Scientist: A phenylalanine beside a pair of helical glycines marks this site on SepF, a cell division protein from Synechococcaceae.

The target is: MDLEGTLQAIDDPFWIRPIEVVVVHPGSFSEGCAALVLVREQKTILVDLSQLDEDVAQRVVDFLAGGVFALDGSSERAGDQVFLFAPESVSIQRD

The starting nanobody is: QLQLVESGGGLVQAGGSMRLSCAASGSISGYFVGWHRQAPGKQRELVAAIFEDVTIYDDSVKGRFTISRDNTKNTVYLQMNSLKVEDTAVYYCARVDNDDGPRQYWGQGTQVTVSS

Folding the sequences together gives this model.
């Protein structure tokens, strides 16, 4: 199989898997924890914790950061109460 | 400095059961603690994890493995039932700290071998 034939097949729209970014606004600790499933499914999540009390938000961050790190992913703070969590297949770049 | 020591591994027949223990030299309360495994020639994978009362399992072990902890003993357990040859691996315990971004502390591992 030559690489040019493979690249031709990749250009076909049905061969391309879209990269999903899911924006979540957890209203509880359990909703925050459930978002880890999305990262396990190879989705990047942008988590806005502004609906949560500060102590609950920190527990969610600790859980998601721990889970994402355990899955060889990465995390970055994107704003005051906004965090980005990515699977291993996605790298986060900070400007 | 935190130390994690796994124990309980060994040789077991397929269909059998085994319980792994991870003894920590410090607190596990309030931390993400996970069991990982690495079979020869394969990438290390998360098998199960616990944070507070929330547990997570890989699909391949769900219903067969149970993670639990005893905060008074600073110990995390992995109960493994209905073992398969595919479960053969070195099992590692890890604790994640998230003070200035995630840091992970690892044990030395314990070998689990499941024979047919």
């Amino acid at each position: 199989m030559d690489l040019e034939g493979t690249l031709q097949a990749i250009d076909d729209p049905f061969w391309i898997r879209p990269i999903e970014v899911v924006v979540v606004h957890p209203g509880s600790f359990s909703e925050g924890c459930a978002a880890l499933v999305l990262v396990r499914e190879q989705k990047t999540i942008l988590v806005d914790l502004s609906q949560l009390d500060e102590d609950v938000a920190q527990r969610v961050v600790d859980f998601l950061a721990g889970g994402v790190f355990a899955l060889d992913g990465s995390s970055e703070r994107a704003g005051d109460q906004v965090f980005l969590f990515a699977p291993e297949s996605v790298s986060i770049q900070r400007d | 400095q935190l130390q994690l020591v796994e124990s309980g591994g060994g040789l077991v027949q397929a269909g059998g059961s085994m319980r792994l223990s991870c003894a920590a030299s410090g607190s596990i309360s309030g931390y993400f603690v996970g069991w990982h495994r690495q079979a020869p020639g394969k990438q290390r994978e998360l098998v199960a994890a616990i944070f507070e009362d929330v547990t997570i399992y890989d699909d391949s072990v769900k219903g067969r493995f149970t993670i639990s902890r005893d905060n008074t003993k600073n110990t995390v357990y992995l109960q493994m039932n209905s073992l398969k040859v595919e479960d053969t691996a070195v099992y590692y315990c890890a604790r994640v700290d998230n003070d200035d971004g995630p840091r992970q502390y690892w044990g030395q591992g314990t070998q689990v071998t499941v024979s047919s």

Numbering each chain sequentially, without an antibody scheme, how do they meet?

Colleague: That phenylalanine, SepF's F63, touches the binder's CDR1 and CDR2 loops. The glycines G66 and G67 leave a flat patch beside it, and SepF's F69 meets CDR3. All structures and binding changes here are computed, not measured, and may be mistaken.

Scientist: What does V96→Y do in the binder's CDR3?

Colleague: It is predicted to bind more tightly and becomes the best design so far, the base for the next candidate. Valine touches SepF's G66 and F69; tyrosine covers F69 and A70, and binder N98 gains target A65. The broader ring probably suits this flat surface.

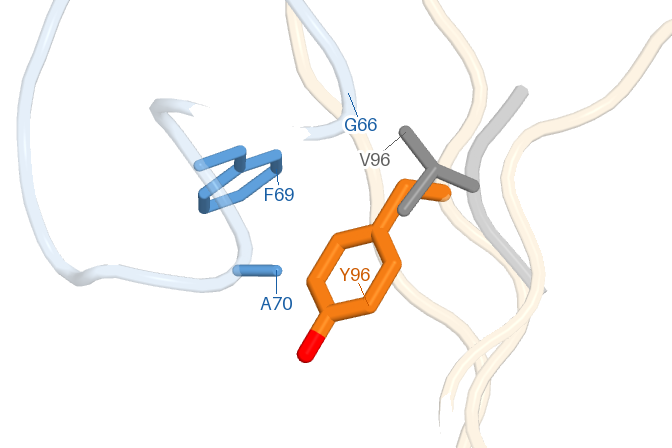
V96→Y beside target G66, F69 and A70, with the old side chain gray, the new orange and the target blue. These views use one predicted model apiece and draw its polar contacts as dashes; the text counts only contacts that most of the models share.

Scientist: And Y96→K + R103→F, both in CDR3?

Colleague: Predicted binding is much weaker. The nanobody sits differently, with lysine on SepF's V21 instead of F69 and A70. Binder position 103, which only grazed F69, has no stable partner. Neither mutation can be blamed alone.

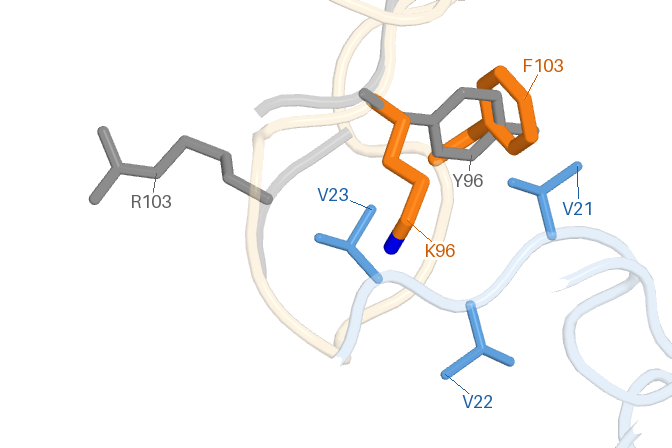
Y96→K + R103→F near target V21, V22 and V23, with the old binder overlaid on the new pose.

Scientist: What about Q104→W in the same loop?

Colleague: That candidate is predicted to bind far more weakly. Glutamine rests against SepF's F69, whereas tryptophan meets L7 and V21 in a different binding arrangement. The large ring may fit the original site poorly.

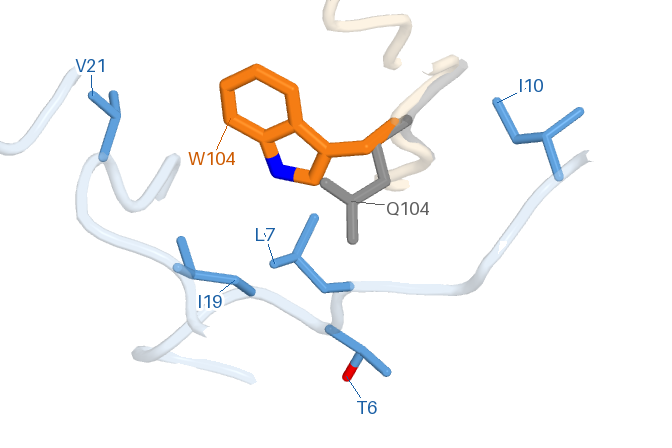
Q104→W near target L7 and V21, with the old binder overlaid on the new pose.

Scientist: How does F32→H fare in CDR1?

Colleague: Expected binding drops sharply, and the nanobody cannot be placed reliably. Phenylalanine lies across SepF's F63, G66, G67 and A70. Glycines let a ring approach the helix backbone, and histidine is probably too polar for that spot.

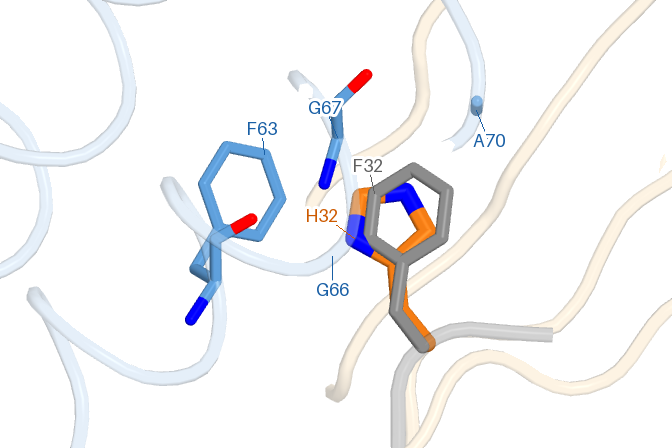
F32→H with target F63, G66, G67 and A70.

Scientist: Suppose we combine F51→M + P102→V?

Colleague: The pair is predicted to bind much more weakly, with no dependable arrangement. Beforehand, CDR2's F51 touches SepF's F29, D62 and F63, and CDR3's P102 touches F69. Losing aromatic packing could matter, but the two effects aren't separated.

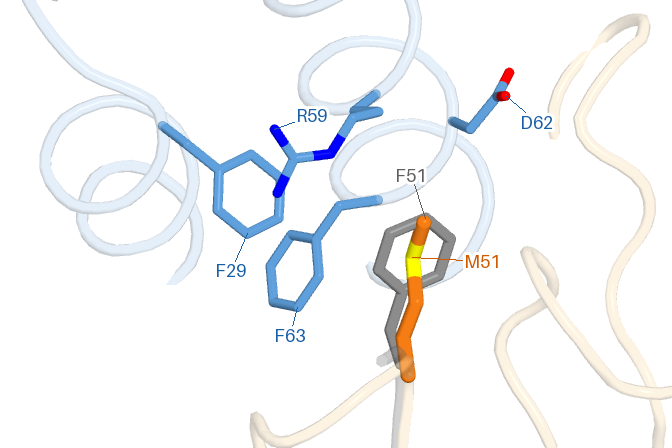
F51→M overlaid on the earlier pose, near target F29, D62 and F63.

Scientist: What happens with Q104→L?

Colleague: Modelled binding becomes far weaker. Glutamine's contact with SepF's F69 gives way to an uncertain placement. Since tryptophan also fares poorly, this position may need a polar tip.

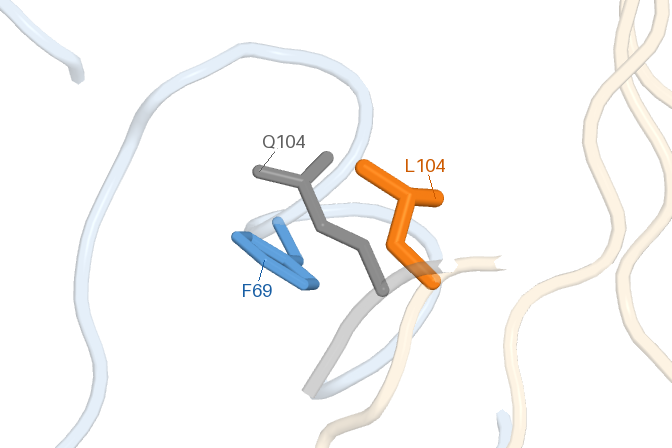
Q104→L beside target F69.

Scientist: And I56→Y + P102→L?

Colleague: This candidate is predicted to bind more tightly, so both mutations carry forward. In CDR2, position 56 shifts from SepF's F63 to R40; in CDR3, leucine keeps F69 and adds A65. Binder D59 gains a salt bridge to target R40, and binder N98 moves from target A65 to D62. Wider coverage may help, though neither mutation earns separate credit.

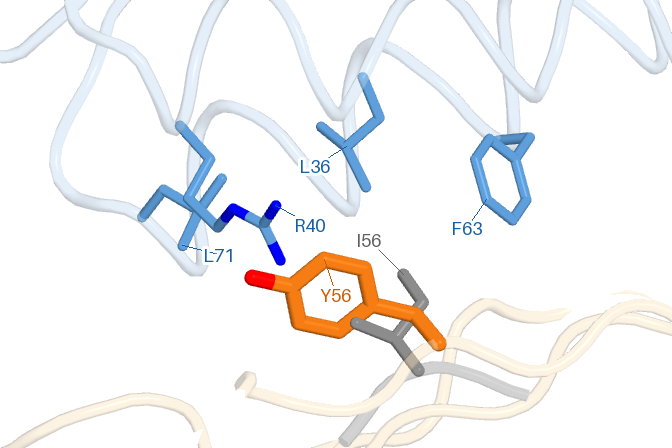
I56→Y among target L36, R40, F63 and L71.

Scientist: What comes of F32→Y + N98→R?

Colleague: Much weaker predicted binding, without a trustworthy placement. Binder F32 had covered the glycine patch, and N98 had hydrogen-bonded to SepF's D62. An added hydroxyl or a long arginine might crowd the helix; either could be responsible.

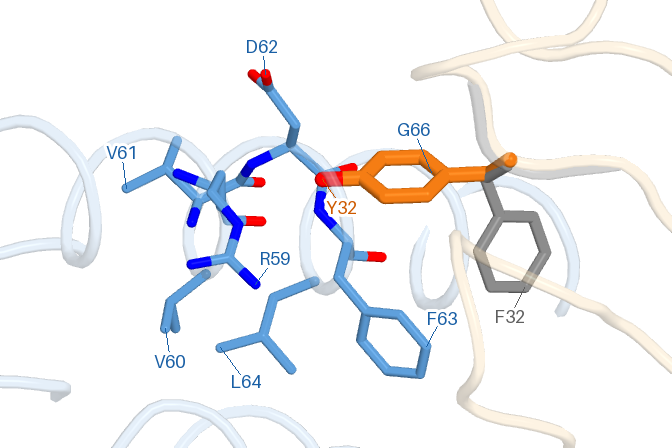
F32→Y overlaid on the earlier pose, near target D62, F63 and G66.

Scientist: How about N98→H by itself?

Colleague: It is predicted to bind far more weakly. Histidine still touches SepF's D62 but loses asparagine's hydrogen bond, and binder L102 leaves target A65. The small amide seems to offer better bonding geometry.

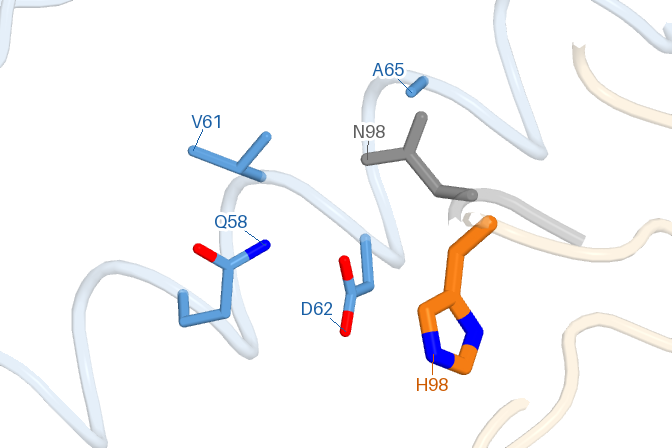
N98→H near target D62 and A65.

Scientist: Where does Q104→R land?

Colleague: Predicted binding tightens, making this the best design so far. Arginine lies against SepF's F69 as glutamine did, while binder N98 loses packing on target D62 but keeps its hydrogen bond. Those contacts don't explain the gain, though a positive group can interact favorably with an aromatic ring.

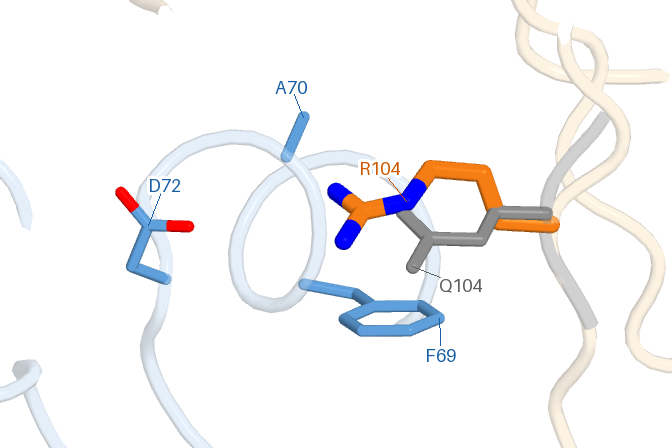
Q104→R with target F69, A70 and D72.

Scientist: What does Y96→I change?

Colleague: The nanobody is expected to bind much more weakly. Isoleucine touches the same SepF residues, G66, F69 and A70, but the binder's framework H36 loses A70. A branched chain perhaps seats the interface differently from a flat ring.

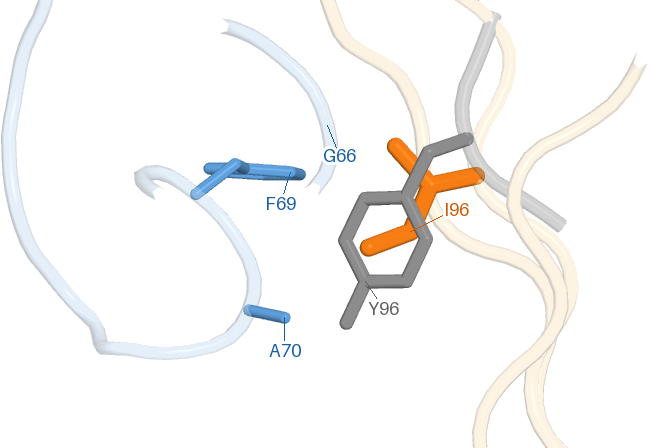
Y96→I against target G66, F69 and A70.

Scientist: And F51→N in CDR2?

Colleague: Computed binding falls steeply, and no reliable complex emerges. Small, polar asparagine presumably cannot replace a ring nestled against SepF's F29, D62 and F63.

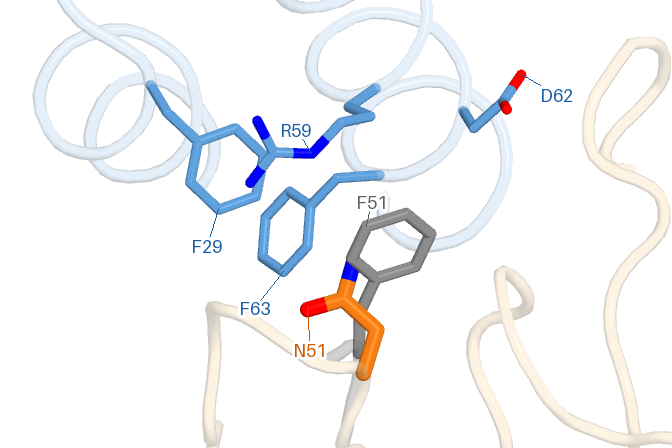
F51→N overlaid on the earlier pose, near target F29, D62 and F63.

Scientist: What follows from N98→G?

Colleague: It is predicted to bind far more weakly. The hydrogen bond to SepF's D62 disappears, and glycine makes no lasting contact. Binder Y56 and D58 gain a hydrogen bond and a salt bridge with target R40, apparently without compensating. As with histidine, the missing D62 bond is a likely cause.

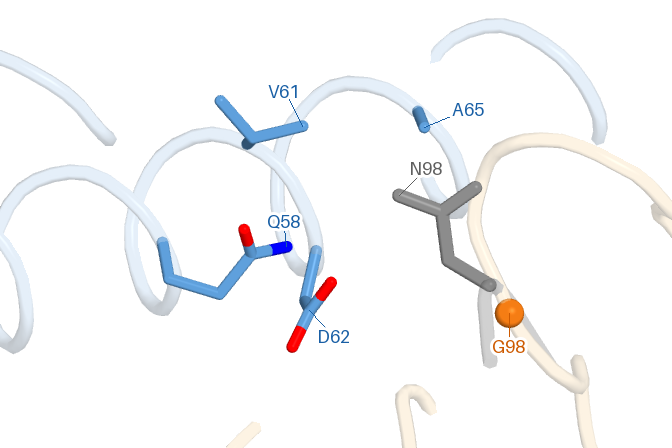
N98→G near target D62 and A65.

Scientist: How do F32→V + R104→L behave together?

Colleague: They give much weaker modelled binding and an unresolved position on the target. The ring over SepF's glycines and the arginine against its F69 both go. Either loss could matter, judging by the earlier single mutations.

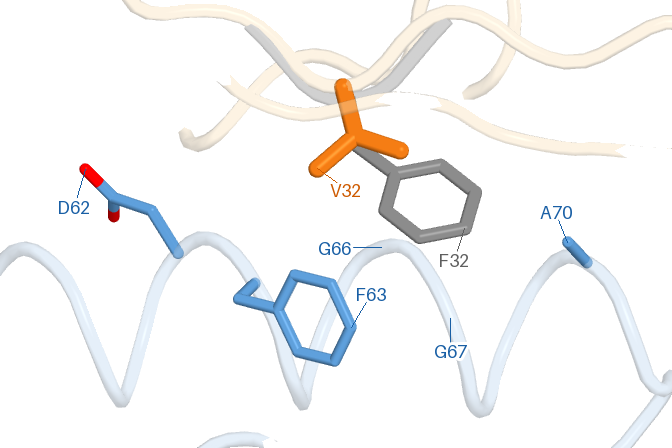
F32→V overlaid on the earlier pose, near target F63, G66, G67 and A70.

Scientist: And Y96→F?

Colleague: That is predicted to bind much more weakly. The ring keeps SepF's F69 and A70 but loses G66. Binder L102 also loses target A65, while binder R104 gains a salt bridge to target D72. Tyrosine's hydroxyl may help position the loop, although no hydrogen bond shows why.

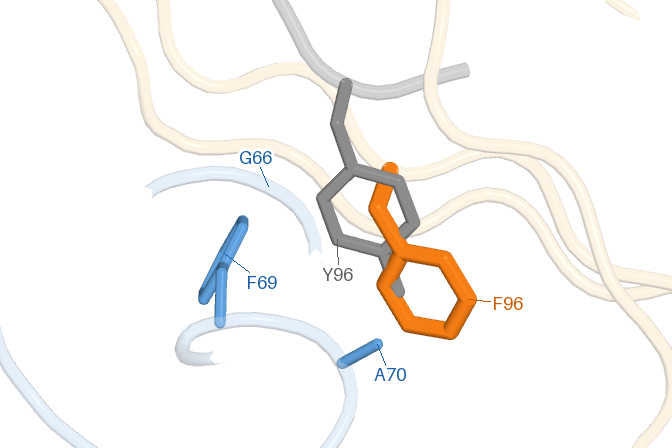
Y96→F against target G66, F69 and A70.

Scientist: What about E52→F in CDR2?

Colleague: Far weaker binding is predicted. Glutamate's salt bridge with SepF's R59 becomes simple packing. Binder Y56 and D58 add polar contacts with target R40, but these seemingly cannot replace that charge pair.

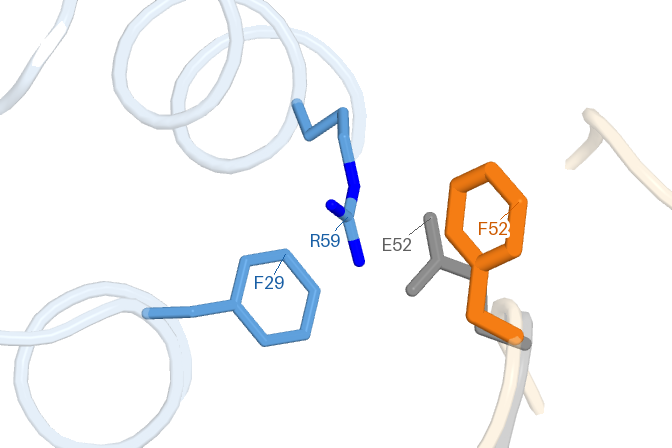
E52→F beside target F29 and R59.

Scientist: How does F51→H compare?

Colleague: It is expected to bind much more weakly. Histidine retains SepF's F63 but loses F29 and D62. Elsewhere, despite new salt bridges, binder N98 loses its hydrogen bond and Y96 leaves target G66. Together with asparagine, this suggests position 51 needs a nonpolar ring.

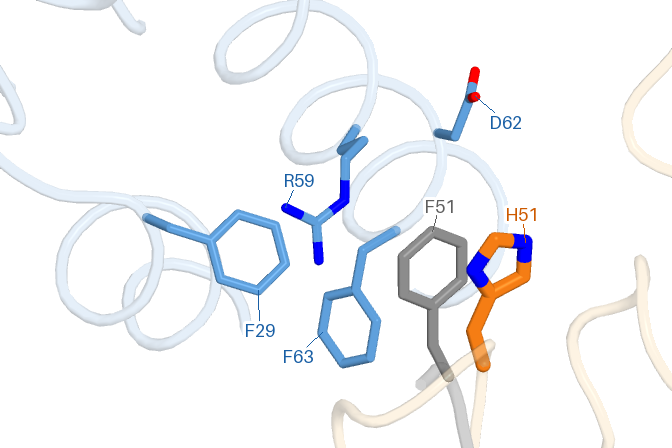
F51→H among target F29, R59, D62 and F63.

Scientist: What is the effect of L102→W?

Colleague: Predicted affinity drops a long way. Tryptophan adds SepF's G66 to leucine's A65 and F69 contacts, but binder Y96 loses G66 and binder F51 loses target F29. The larger ring may displace other useful packing.

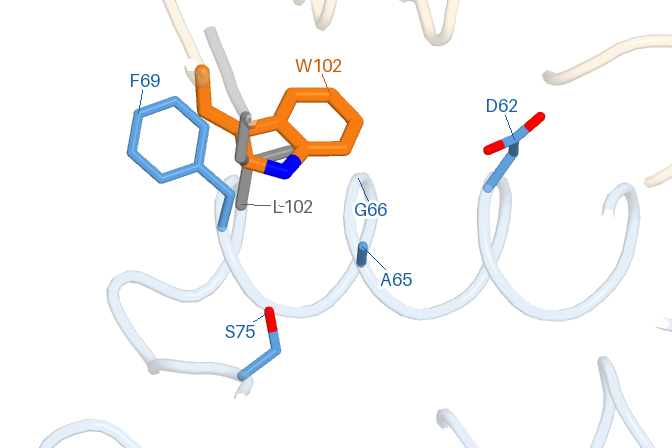
L102→W near target A65, G66 and F69.

Scientist: And V54→F + L102→F?

Colleague: This pair is predicted to bind far more weakly. Both keep their SepF partners: F29, C33 and F63 for CDR2's position 54, and A65 and F69 for 102. Salt bridges form elsewhere, but binder Y96 again loses target G66. Excess bulk at either position is plausible.

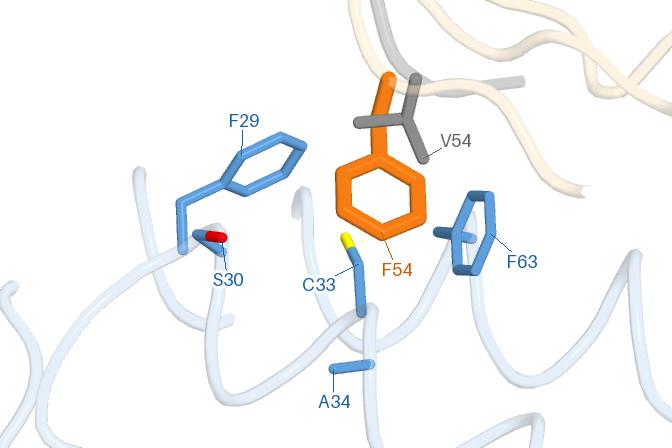
V54→F near target F29, C33 and F63.

Scientist: Which design is best overall?

Colleague: The one carrying V96→Y + I56→Y + P102→L + Q104→R. It is predicted to bind far more tightly than the start, with a confidently modelled interface.

Its sequence is: QLQLVESGGGLVQAGGSMRLSCAASGSISGYFVGWHRQAPGKQRELVAAIFEDVTYYDDSVKGRFTISRDNTKNTVYLQMNSLKVEDTAVYYCARYDNDDGLRRYWGQGTQVTVSS

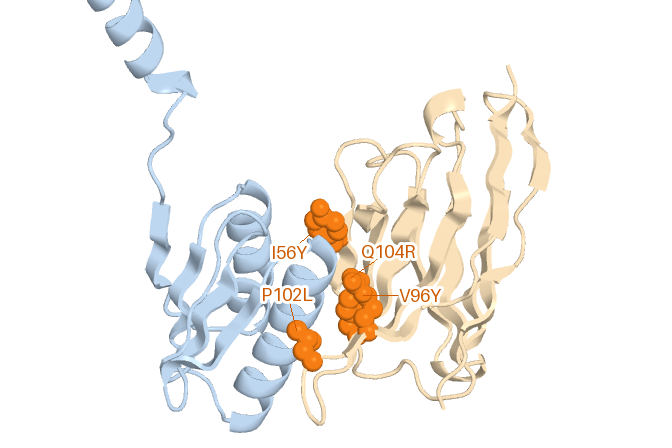
The final complex, with SepF pale blue, the binder pale orange and changed side chains as orange spheres.

Scientist: So what does this target want from a binder?

Colleague: The predictions favor closely fitted rings: binder F32 over SepF's glycines, F51 against its F29 and F63, and Y96 across its G66, F69 and A70. Moderate aliphatic chains suit binder positions 54 and 102, while Y56 lies against target L36 and R40, though Y56 and L102 are supported only as a pair.

Around that core, they favor binder E52 pairing with target R59, N98 hydrogen-bonding to target D62, and R104 resting on target F69. They argue against polar replacements at binder 32 and 51, larger rings at 102, hydrophobic residues at 104, and even conservative changes to Y96. Extra salt bridges at the rim don't appear to make up for disturbing these contacts.